Q: A tryptophan sits in a helix of our target, an archaeal 4-vinyl reductase (4VR) domain-containing protein, beside a run of strand where a nanobody could bind.

The target sequence is: MTEVHHVKGIHLANVFRFVKWKRGILGLRRFQDEIKNIPDCAKADETTFVEKDWYDYELYMKLLNAADRICGNGDLSKIYEIGVWNIRNLGHLSYLARNPDINEFIEGAIKSWSNVYDFGGVELVESSANKMVIRYLGFPPAPEKCQYFKGSLTGMMELCGLHGKVEVNACNTEGSDYCEFVLTWE

The starting nanobody is: QVQLVESGGGVVQPGRSLRLSCAASGSLLSLYIMGWYRQAPGKQRELVASINGLSGSTNYADSVKGRFTISRDNSKNTMYLQMNSLKPEDTAVYYCYARRLVFLVGVSEDKYLYWGQGTQVTVSS

Structure prediction before any mutation:
């Protein structure tokens, strides 16, 4: 039996903000039309989802996929971009971004995990002067989520002024129990 | 996984200084939040100071703030506690600890917590 999982409303609201930013008001209207038959979405906009309230994780996944179809080609590239976007739009979690040091940011993200998700987890696996390995644990397998996390980590590096890359080392859709990412920078 | 060994305890007069060391093996301290607890006879363990091995952020108990300094040397995989202006109330067994930088909903944090054996600090009275 799959447990019911939740995520904070800032993430759902940010999907609407991203669509409007990426594709303007016309794109937002197309997105709203795309999602109108999903329960609780008939007239939804960014204000429908209260930042600090808990919402169904599967609802959030549906919104991510719809945004990827409307703003892109359904190839998950826009889910990656939403991951980057959410780092710049943290709302009540914005304190994590006030110190542009990757070590502080990652520590804060680990310590504040339960402020965003009521399930899963995150682990620092390796750290050196120009490399980190991060593992996300306990998520239902979905290639969308691996792309989202890749985007989030990319956004964190960019916010901290690091020139580098984020590579997927493992994905839980390909036989692993976790999603693992290698961050490297100059 | 990580093993912690304290050193540097001893007997000193009030107003003097001591430096405690906590050497780690089996894992790198950069993956941990580390620190010192102390326990006087008949009392509960209390946090003295902590340092994040990744970020370097520190935290101190009010009773030691301004007198004690926690630091780390990741190249030596060692944490230090510099204790200045020691008082009789600082007398305790000092325990080094390390907690892994991980969070998983539904898993006890004790699973990722490691302790040293302790070192005695006695401020003469």
């Amino acid at each position: 039996m799959t447990e019911v999982h939740h995520v904070k409303g800032i993430h759902l609201a940010n999907v609407f903000r991203f669509v409007k930013w990426k594709r303007g008001i016309l794109g937002l209207r197309r997105f709203q039309d795309e999602i109108k038959n999903i329960p609780d979405c008939a007239k939804a906009d960014e204000t429908t989802f209260v930042e600090k309230d808990w919402y169904d994780y599967e609802l959030y996944m549906k919104l991510l996929n719809a945004a990827d179809r409307i703003c892109g080609n359904g190839d998950l590239s826009k889910i990656y971009e939403i991951g980057v976007w959410n780092i710049r739009n943290l709302g009540h979690l914005s304190y994590l971004a006030r110190n542009p040091d990757i070590n502080e940011f990652i520590e804060g993200a680990i310590k504040s995990w339960s402020n965003v998700y009521d399930f899963g987890g995150v682990e620092l696996v390796e750290s050196s002067a120009n490399k980190m390995v991060i593992r996300y644990l306990g998520f239902p397998p979905a290639p969308e989520k691996c792309q989202y996390f890749k985007g989030s980590l990319t956004g964190m590096m960019e916010l901290c002024g690091l020139h580098g890359k984020v590579e997927v080392n493992a994905c839980n859709t390909e036989g692993s129990d976790y999603c693992e990412f290698v961050l490297t920078w100059e | 996984q990580v093993q912690l060994v304290e050193s540097g305890g001893g007997v000193v007069q009030p107003g003097r200084s001591l430096r405690l060391s906590c050497a780690a093996s089996g894992s790198l301290l950069s993956l941990y939040i580390m620190g010192w607890y102390r326990q006087a006879p008949g009392k509960q363990r209390e946090l003295v100071a902590s340092i994040n091995g990744l970020s370097g952020s520190t935290n101190y108990a009010d009773s030691v703030k301004g007198r004690f300094t926690i630091s780390r040397d990741n190249s030596k995989n060692t944490m230090y506690l510099q204790m200045n202006s020691l008082k009789p109330e600082d007398t305790a067994v000092y325990y080094c600890y390390a907690r892994r930088l991980v969070f998983l909903v539904g898993v006890s944090e004790d699973k990722y917590l490691y302790w040293g054996q302790g070192t005695q600090v006695t401020v003469s009275s």

How do they meet?

A: That tryptophan is target W113, counting sequentially along each chain rather than by an antibody scheme. The binder's CDR3 lies along the target strand, with L101, F103 and V105 making backbone hydrogen bonds to target L124, V122 and G120. Binder F103 also packs against W113, and binder R100 forms a salt bridge with target E123. CDR2 covers target N103, E104 and E107, while CDR1 touches target L124 and E126.

Every structure and binding effect here comes from computation, not measurement. All mutations are in the binder, and each design builds on the running best, initially the starting nanobody.

Q: Should the design with N52D, R100T and F103R bind worse than the running best?

A: Yes, it is predicted to be far worse, with no reliable pose. N52D puts an acid where the binder hydrogen-bonds to acidic target E107, R100T removes the salt bridge, and F103R brings charge to hydrophobic target I110 and W113. Any of these could be responsible.

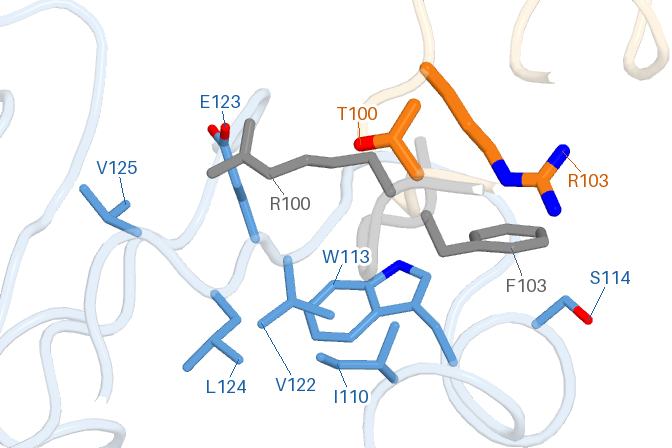
F103R and R100T overlaid on the earlier pose near target I110, W113 and E123, with old side chains gray, new ones orange and target residues blue. Each close-up shows one of several predicted models, with close polar atoms joined by dashes; some don't hold up in repeat predictions, and the text doesn't count them.

Q: If I introduce S55G, does binding go down?

A: Yes, predicted binding drops. Binder S55 packs against target N103 and E104 and hydrogen-bonds to E107, whereas glycine keeps no lasting contact. Binder L54 also loses target I106 and M132. Binder L101 picks up target E107, but that apparently cannot compensate.

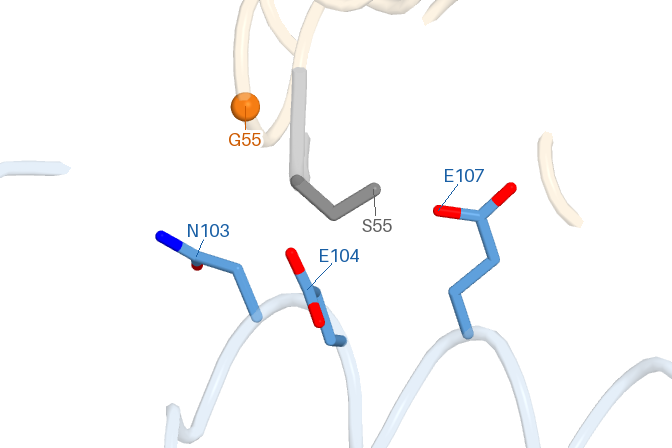
S55G beside target N103, E104 and E107.

Q: Any binding penalty from L101F, F103Y and V105D together?

A: Yes, a large predicted penalty, and no dependable pose. All three positions pair with the target strand. Larger side chains at 101 and 103 may crowd that pairing, and aspartate at 105 may be repelled by target D118, but their effects cannot be separated.

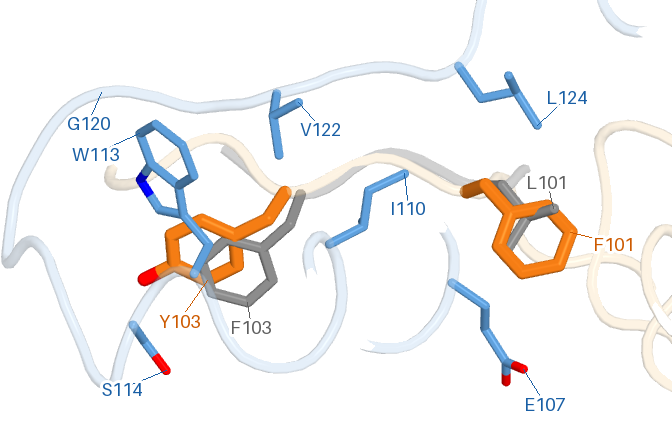
F103Y and L101F near target I110, W113, V122 and L124.

Q: Is binding worse or better with L54I, S55R and V105P?

A: Far worse in the prediction, which finds no convincing placement. Proline lacks the backbone NH that strand pairing uses, so it may disrupt the link to target G120. L54I also reshapes a side chain nestled among target N103, I106, L124 and M132, and S55R adds bulk next door, so the blame is uncertain.

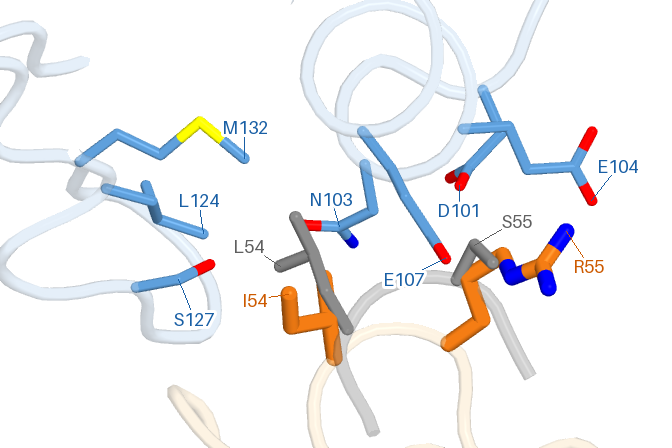
L54I and S55R near target N103, E104, E107 and L124.

Q: How does S55I stack up against the running best?

A: It is predicted to come out ahead, and becomes the running best. Isoleucine gives up serine's hydrogen bond to target E107 but packs against N103, E104 and E107 together. Even acidic side chains have nonpolar stems, and covering them seems to outweigh that bond and a few contacts lost by binder N52 and L54.

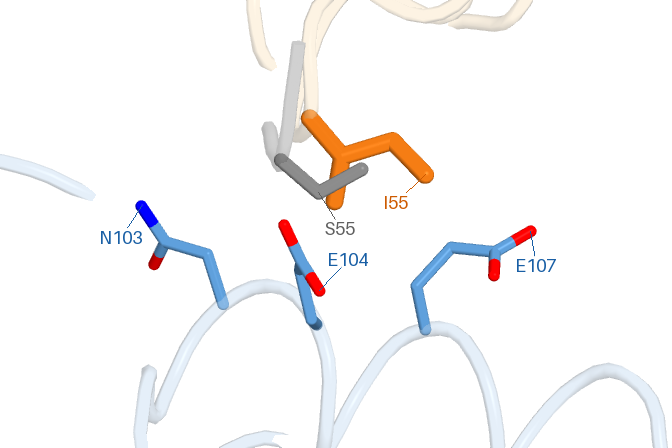
S55I beside target N103, E104 and E107.

Q: Rank the design with F103V, L104Y and V105I against the running best: which binds more strongly?

A: The variant is predicted to be stronger, so all three mutations carry forward. Binder V103 touches target I110 and W113, where phenylalanine touched W113 and S114. Binder Y104 adds target G138 to G120 and L137, and binder I105 adds target W113 and S114 to D118 and F119. The backbone bonds persist. Shrinking 103 may make room for a larger 105, though no single mutation can be credited.

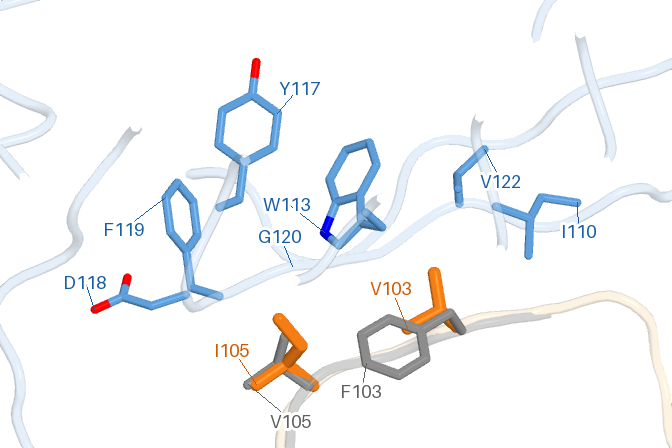
V105I and F103V near target I110, W113, D118 and F119.

Q: Should E109S bind worse than the running best?

A: Yes, far worse by prediction. Neither glutamate nor serine at this CDR3 position holds a contact with the target, yet the pose shifts and binder L54 loses target E107. The contacts do not explain so large a drop; an effect on loop shape is one possibility.

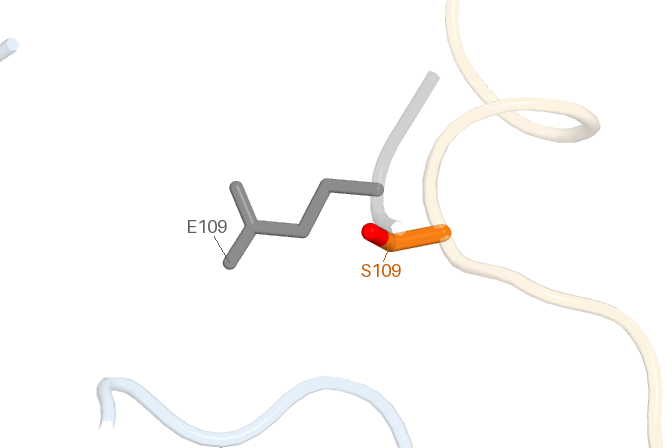
E109S with the old binder overlaid on the new pose, and no target residue near enough to draw.

Q: If I introduce V102Y, does binding go down?

A: Yes, predicted binding drops steeply, leaving no trustworthy pose. Binder V102 packs against target E123, between two residues that pair with the target's backbone. A compact, beta-branched valine suits a strand, and a tyrosine ring may not fit there.

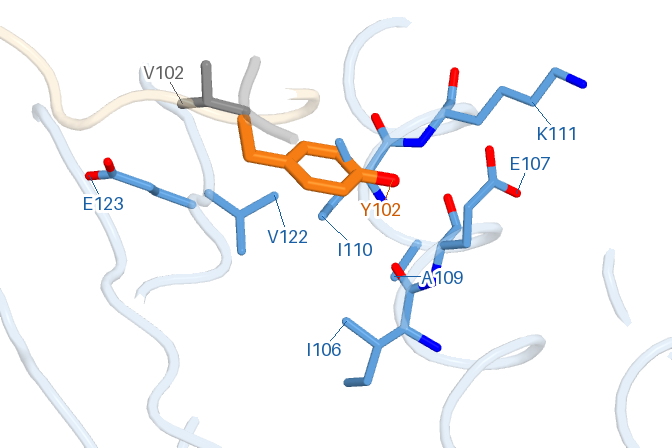
V102Y overlaid on the earlier pose near target I110, V122 and E123.

Q: Any binding penalty from S30H, Y104F and I105L?

A: Yes, a heavy predicted one, with no settled pose. Binder S30 only grazes target L124 and S127, Y104F removes a hydroxyl, and I105L moves the branch point of a side chain packed against target W113 and F119. The changes look modest, and the contacts do not reveal which matters.

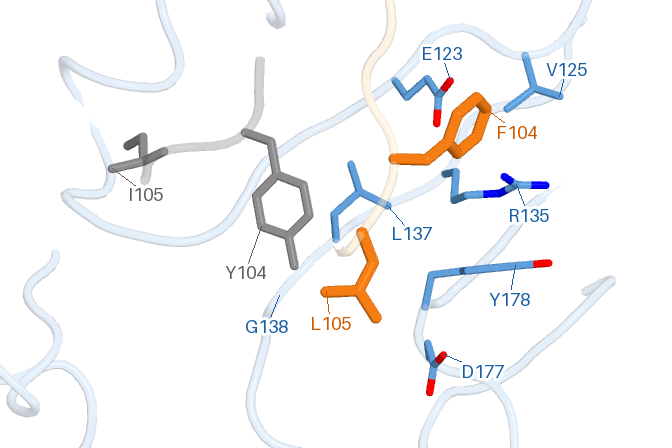
I105L and Y104F overlaid on the earlier pose near target E123, L137 and G138.

Q: Is binding worse or better with L31Y?

A: It is predicted to be much worse, and the binder cannot be placed with confidence. In CDR1, L31 rests on target L124, V125 and E126. Tyrosine is longer and more rigid, and may not be accommodated against that strand.

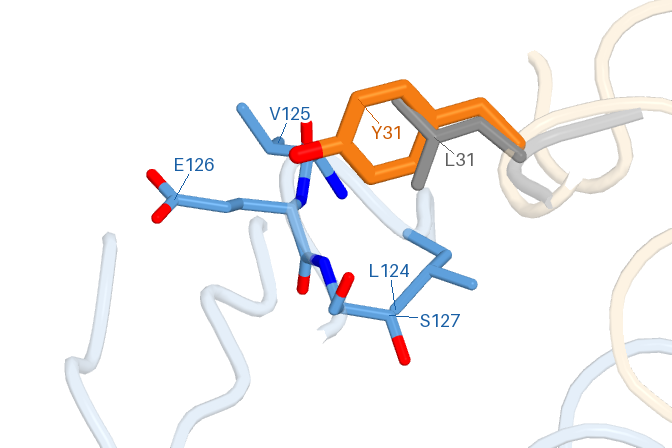
L31Y overlaid on the earlier pose near target L124, V125, E126 and S127.

Q: How does I105D stack up against the running best?

A: Far behind on predicted binding, with no credible pose. Binder I105 packs against target W113, S114, D118 and F119. Aspartate would replace that hydrophobic contact with a negative charge beside the acidic D118, which probably explains the loss.

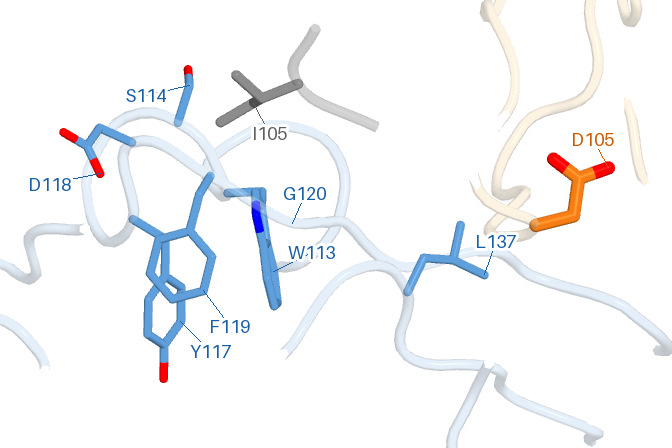
I105D overlaid on the earlier pose near target W113, D118 and F119.

Q: Rank Y104N against the running best: which binds more strongly?

A: Neither; their predictions look about equivalent, so Y104 stays. Asparagine keeps target L137 but loses G120 and G138, and binder L54 loses target E107. The ring's extra contacts therefore seem to contribute little.

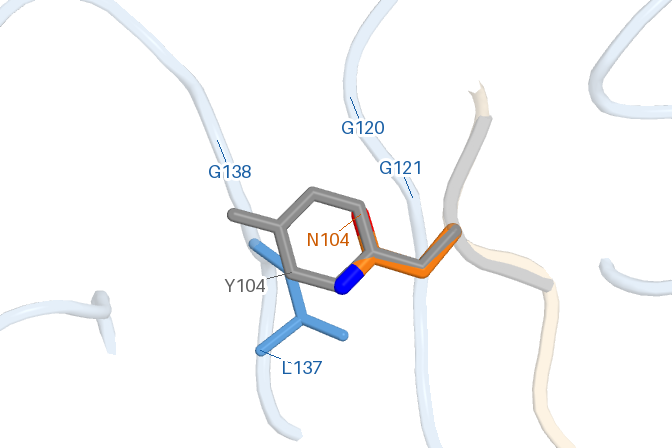
Y104N near target G120, G121, L137 and G138.

Q: Should the design with L54Y, L101I and Y104Q bind worse than the running best?

A: Yes, it is expected to be far worse, and no clear pose emerges. Binder L54 and L101 both pack against target L124, so a ring at one and different branching at the other could spoil the fit. Since 104 accepts asparagine, glutamine seems a less likely cause, though it is not tested alone.

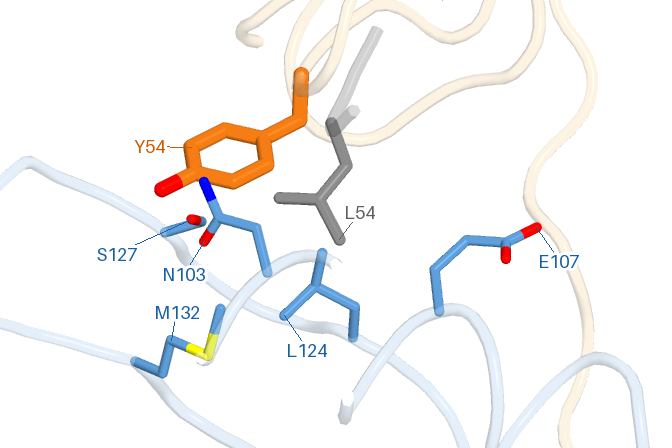
L54Y overlaid on the earlier pose near target N103, E107 and L124.

Q: If I introduce L31E, does binding go down?

A: Yes, sharply in the prediction, with no reliable placement. Glutamate puts a negative charge where leucine touches target L124, V125 and the acidic E126. Taken with L31Y, this suggests that the running best prefers a medium-sized nonpolar side chain here.

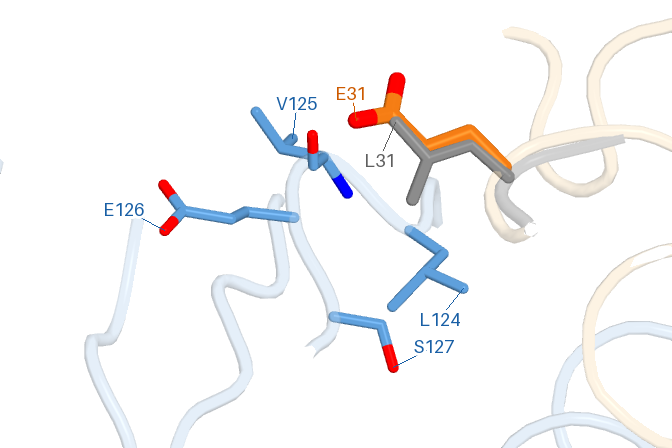
L31E overlaid on the earlier pose near target L124, V125 and E126.

Q: Any binding penalty from G53S?

A: None; it is a predicted bonus, and this design becomes the running best. Neither glycine nor serine at this CDR2 position makes a lasting target contact, but CDR1 engages differently. Binder L31 leaves target L124, V125 and E126, binder L29 gains a backbone hydrogen bond with target S127, and binder Y32 packs against and hydrogen-bonds to target E107. The serine probably acts indirectly, through the shape of neighboring loops.

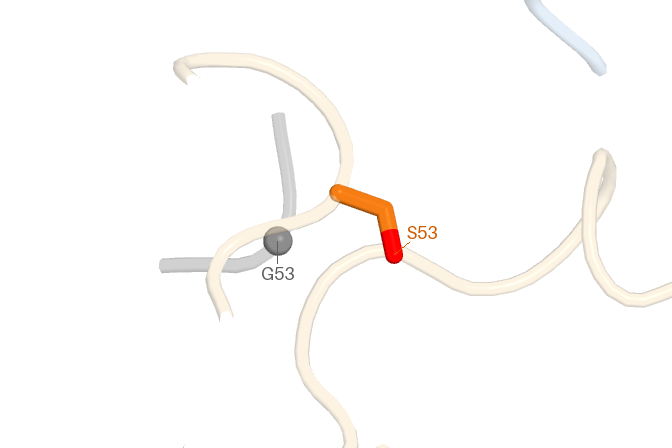
G53S, with no target residue near enough to draw.

Q: Is binding worse or better with I105E?

A: Much worse as modelled, without a dependable pose. Glutamate is longer than aspartate but still brings negative charge to the spot where isoleucine packs against target W113, D118 and F119. Both acids point to a preference for a nonpolar side chain.

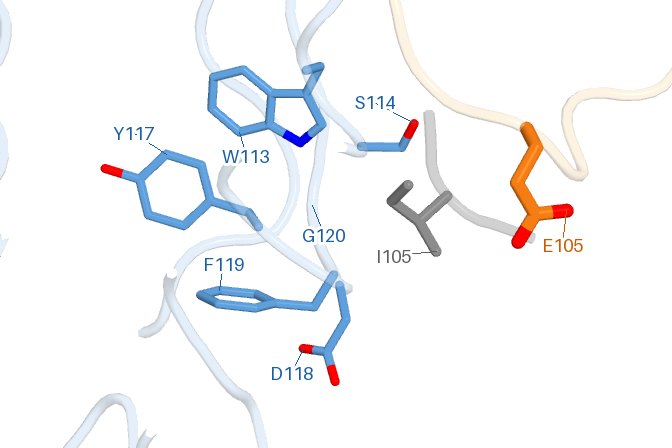
I105E overlaid on the earlier pose near target W113, D118 and F119.

Q: How does the design with L54I, Y104T and E109S stack up?

A: Far behind the running best in predicted binding. Binder I54 keeps only target L124, losing leucine's packing on N103 and E107 and its backbone hydrogen bond to N103. Binder I55 loses those two target residues as well. Binder T104 merely brushes the target, and position 109 still makes no steady contact. E109S is costly alone, so the loosened CDR2 need not be the whole explanation.

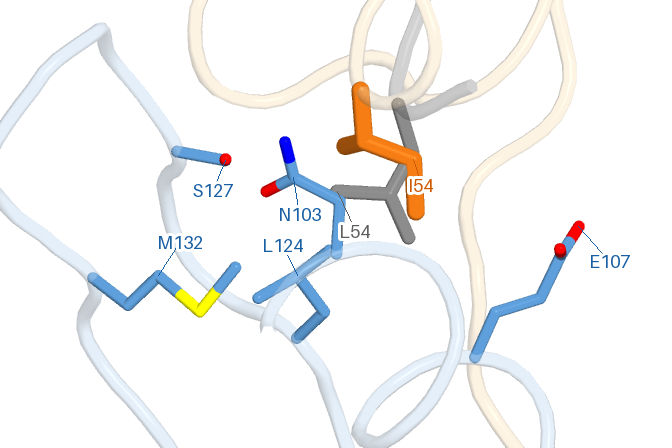
L54I near target N103, E107, L124 and M132.

Q: Rank L29G against the running best: which binds more strongly?

A: The running best, by a wide predicted margin. Binder L29 pairs with the backbone of target S127 and packs against S128; glycine does neither. Binder S30 gains contacts with target L124, E126 and S127, but binder Y32 loses target E107 and binder L54 loses its hydrogen bond to target N103. Leucine probably helps hold CDR1 in position, which flexible glycine would do poorly.

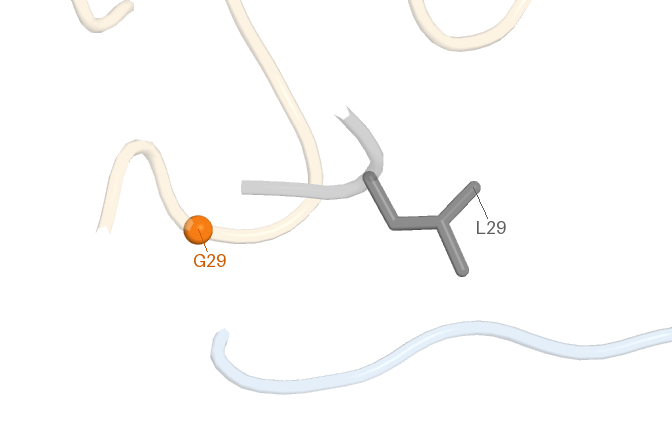
L29G with the old binder overlaid on the new pose, and no target residue near enough to draw.

Q: Which design is best overall?

A: The one carrying G53S, S55I, F103V, L104Y and V105I. It is predicted to bind far better than the starting nanobody, with a confidently modelled interface.

Its sequence is: QVQLVESGGGVVQPGRSLRLSCAASGSLLSLYIMGWYRQAPGKQRELVASINSLIGSTNYADSVKGRFTISRDNSKNTMYLQMNSLKPEDTAVYYCYARRLVVYIGVSEDKYLYWGQGTQVTVSS

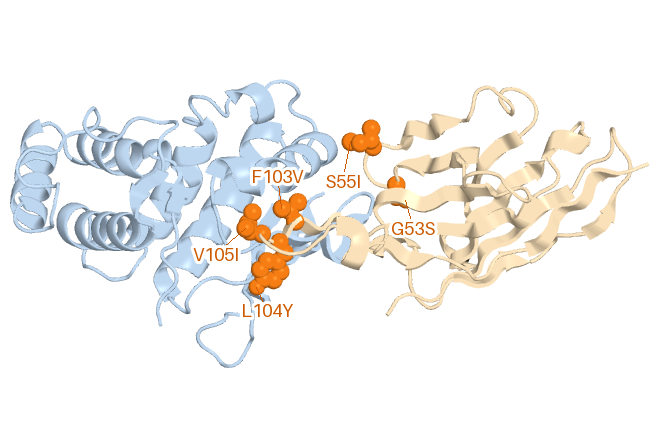
The final complex, with the target pale blue, the binder pale orange and side chains that differ from the start as orange spheres.

Q: What does this target want from a binder?

A: The predictions favor a CDR3 that pairs with the target strand through the backbones of binder 101, 103 and 105. Nonpolar L101, V103 and I105 together cover target L124, I110, W113 and F119. Compact binder V102 and positively charged R100 meet target E123, while binder 104 accepts either tyrosine or asparagine.

On the target helix, the favored design packs binder L54 and I55 against N103 and E107, with binder N52 and Y32 hydrogen-bonding to E107, and Y32 also to target K111. Binder L29 anchors CDR1 at target S127 and S128. Binder S53 and E109 seem to matter without touching the target.

The predictions argue against acids at binder 31 and 105, tyrosine at 31 and 102, glycine at 29 and 55, and serine at 109. Overall, they favor intact backbone pairing supported by well-fitted aliphatic side chains.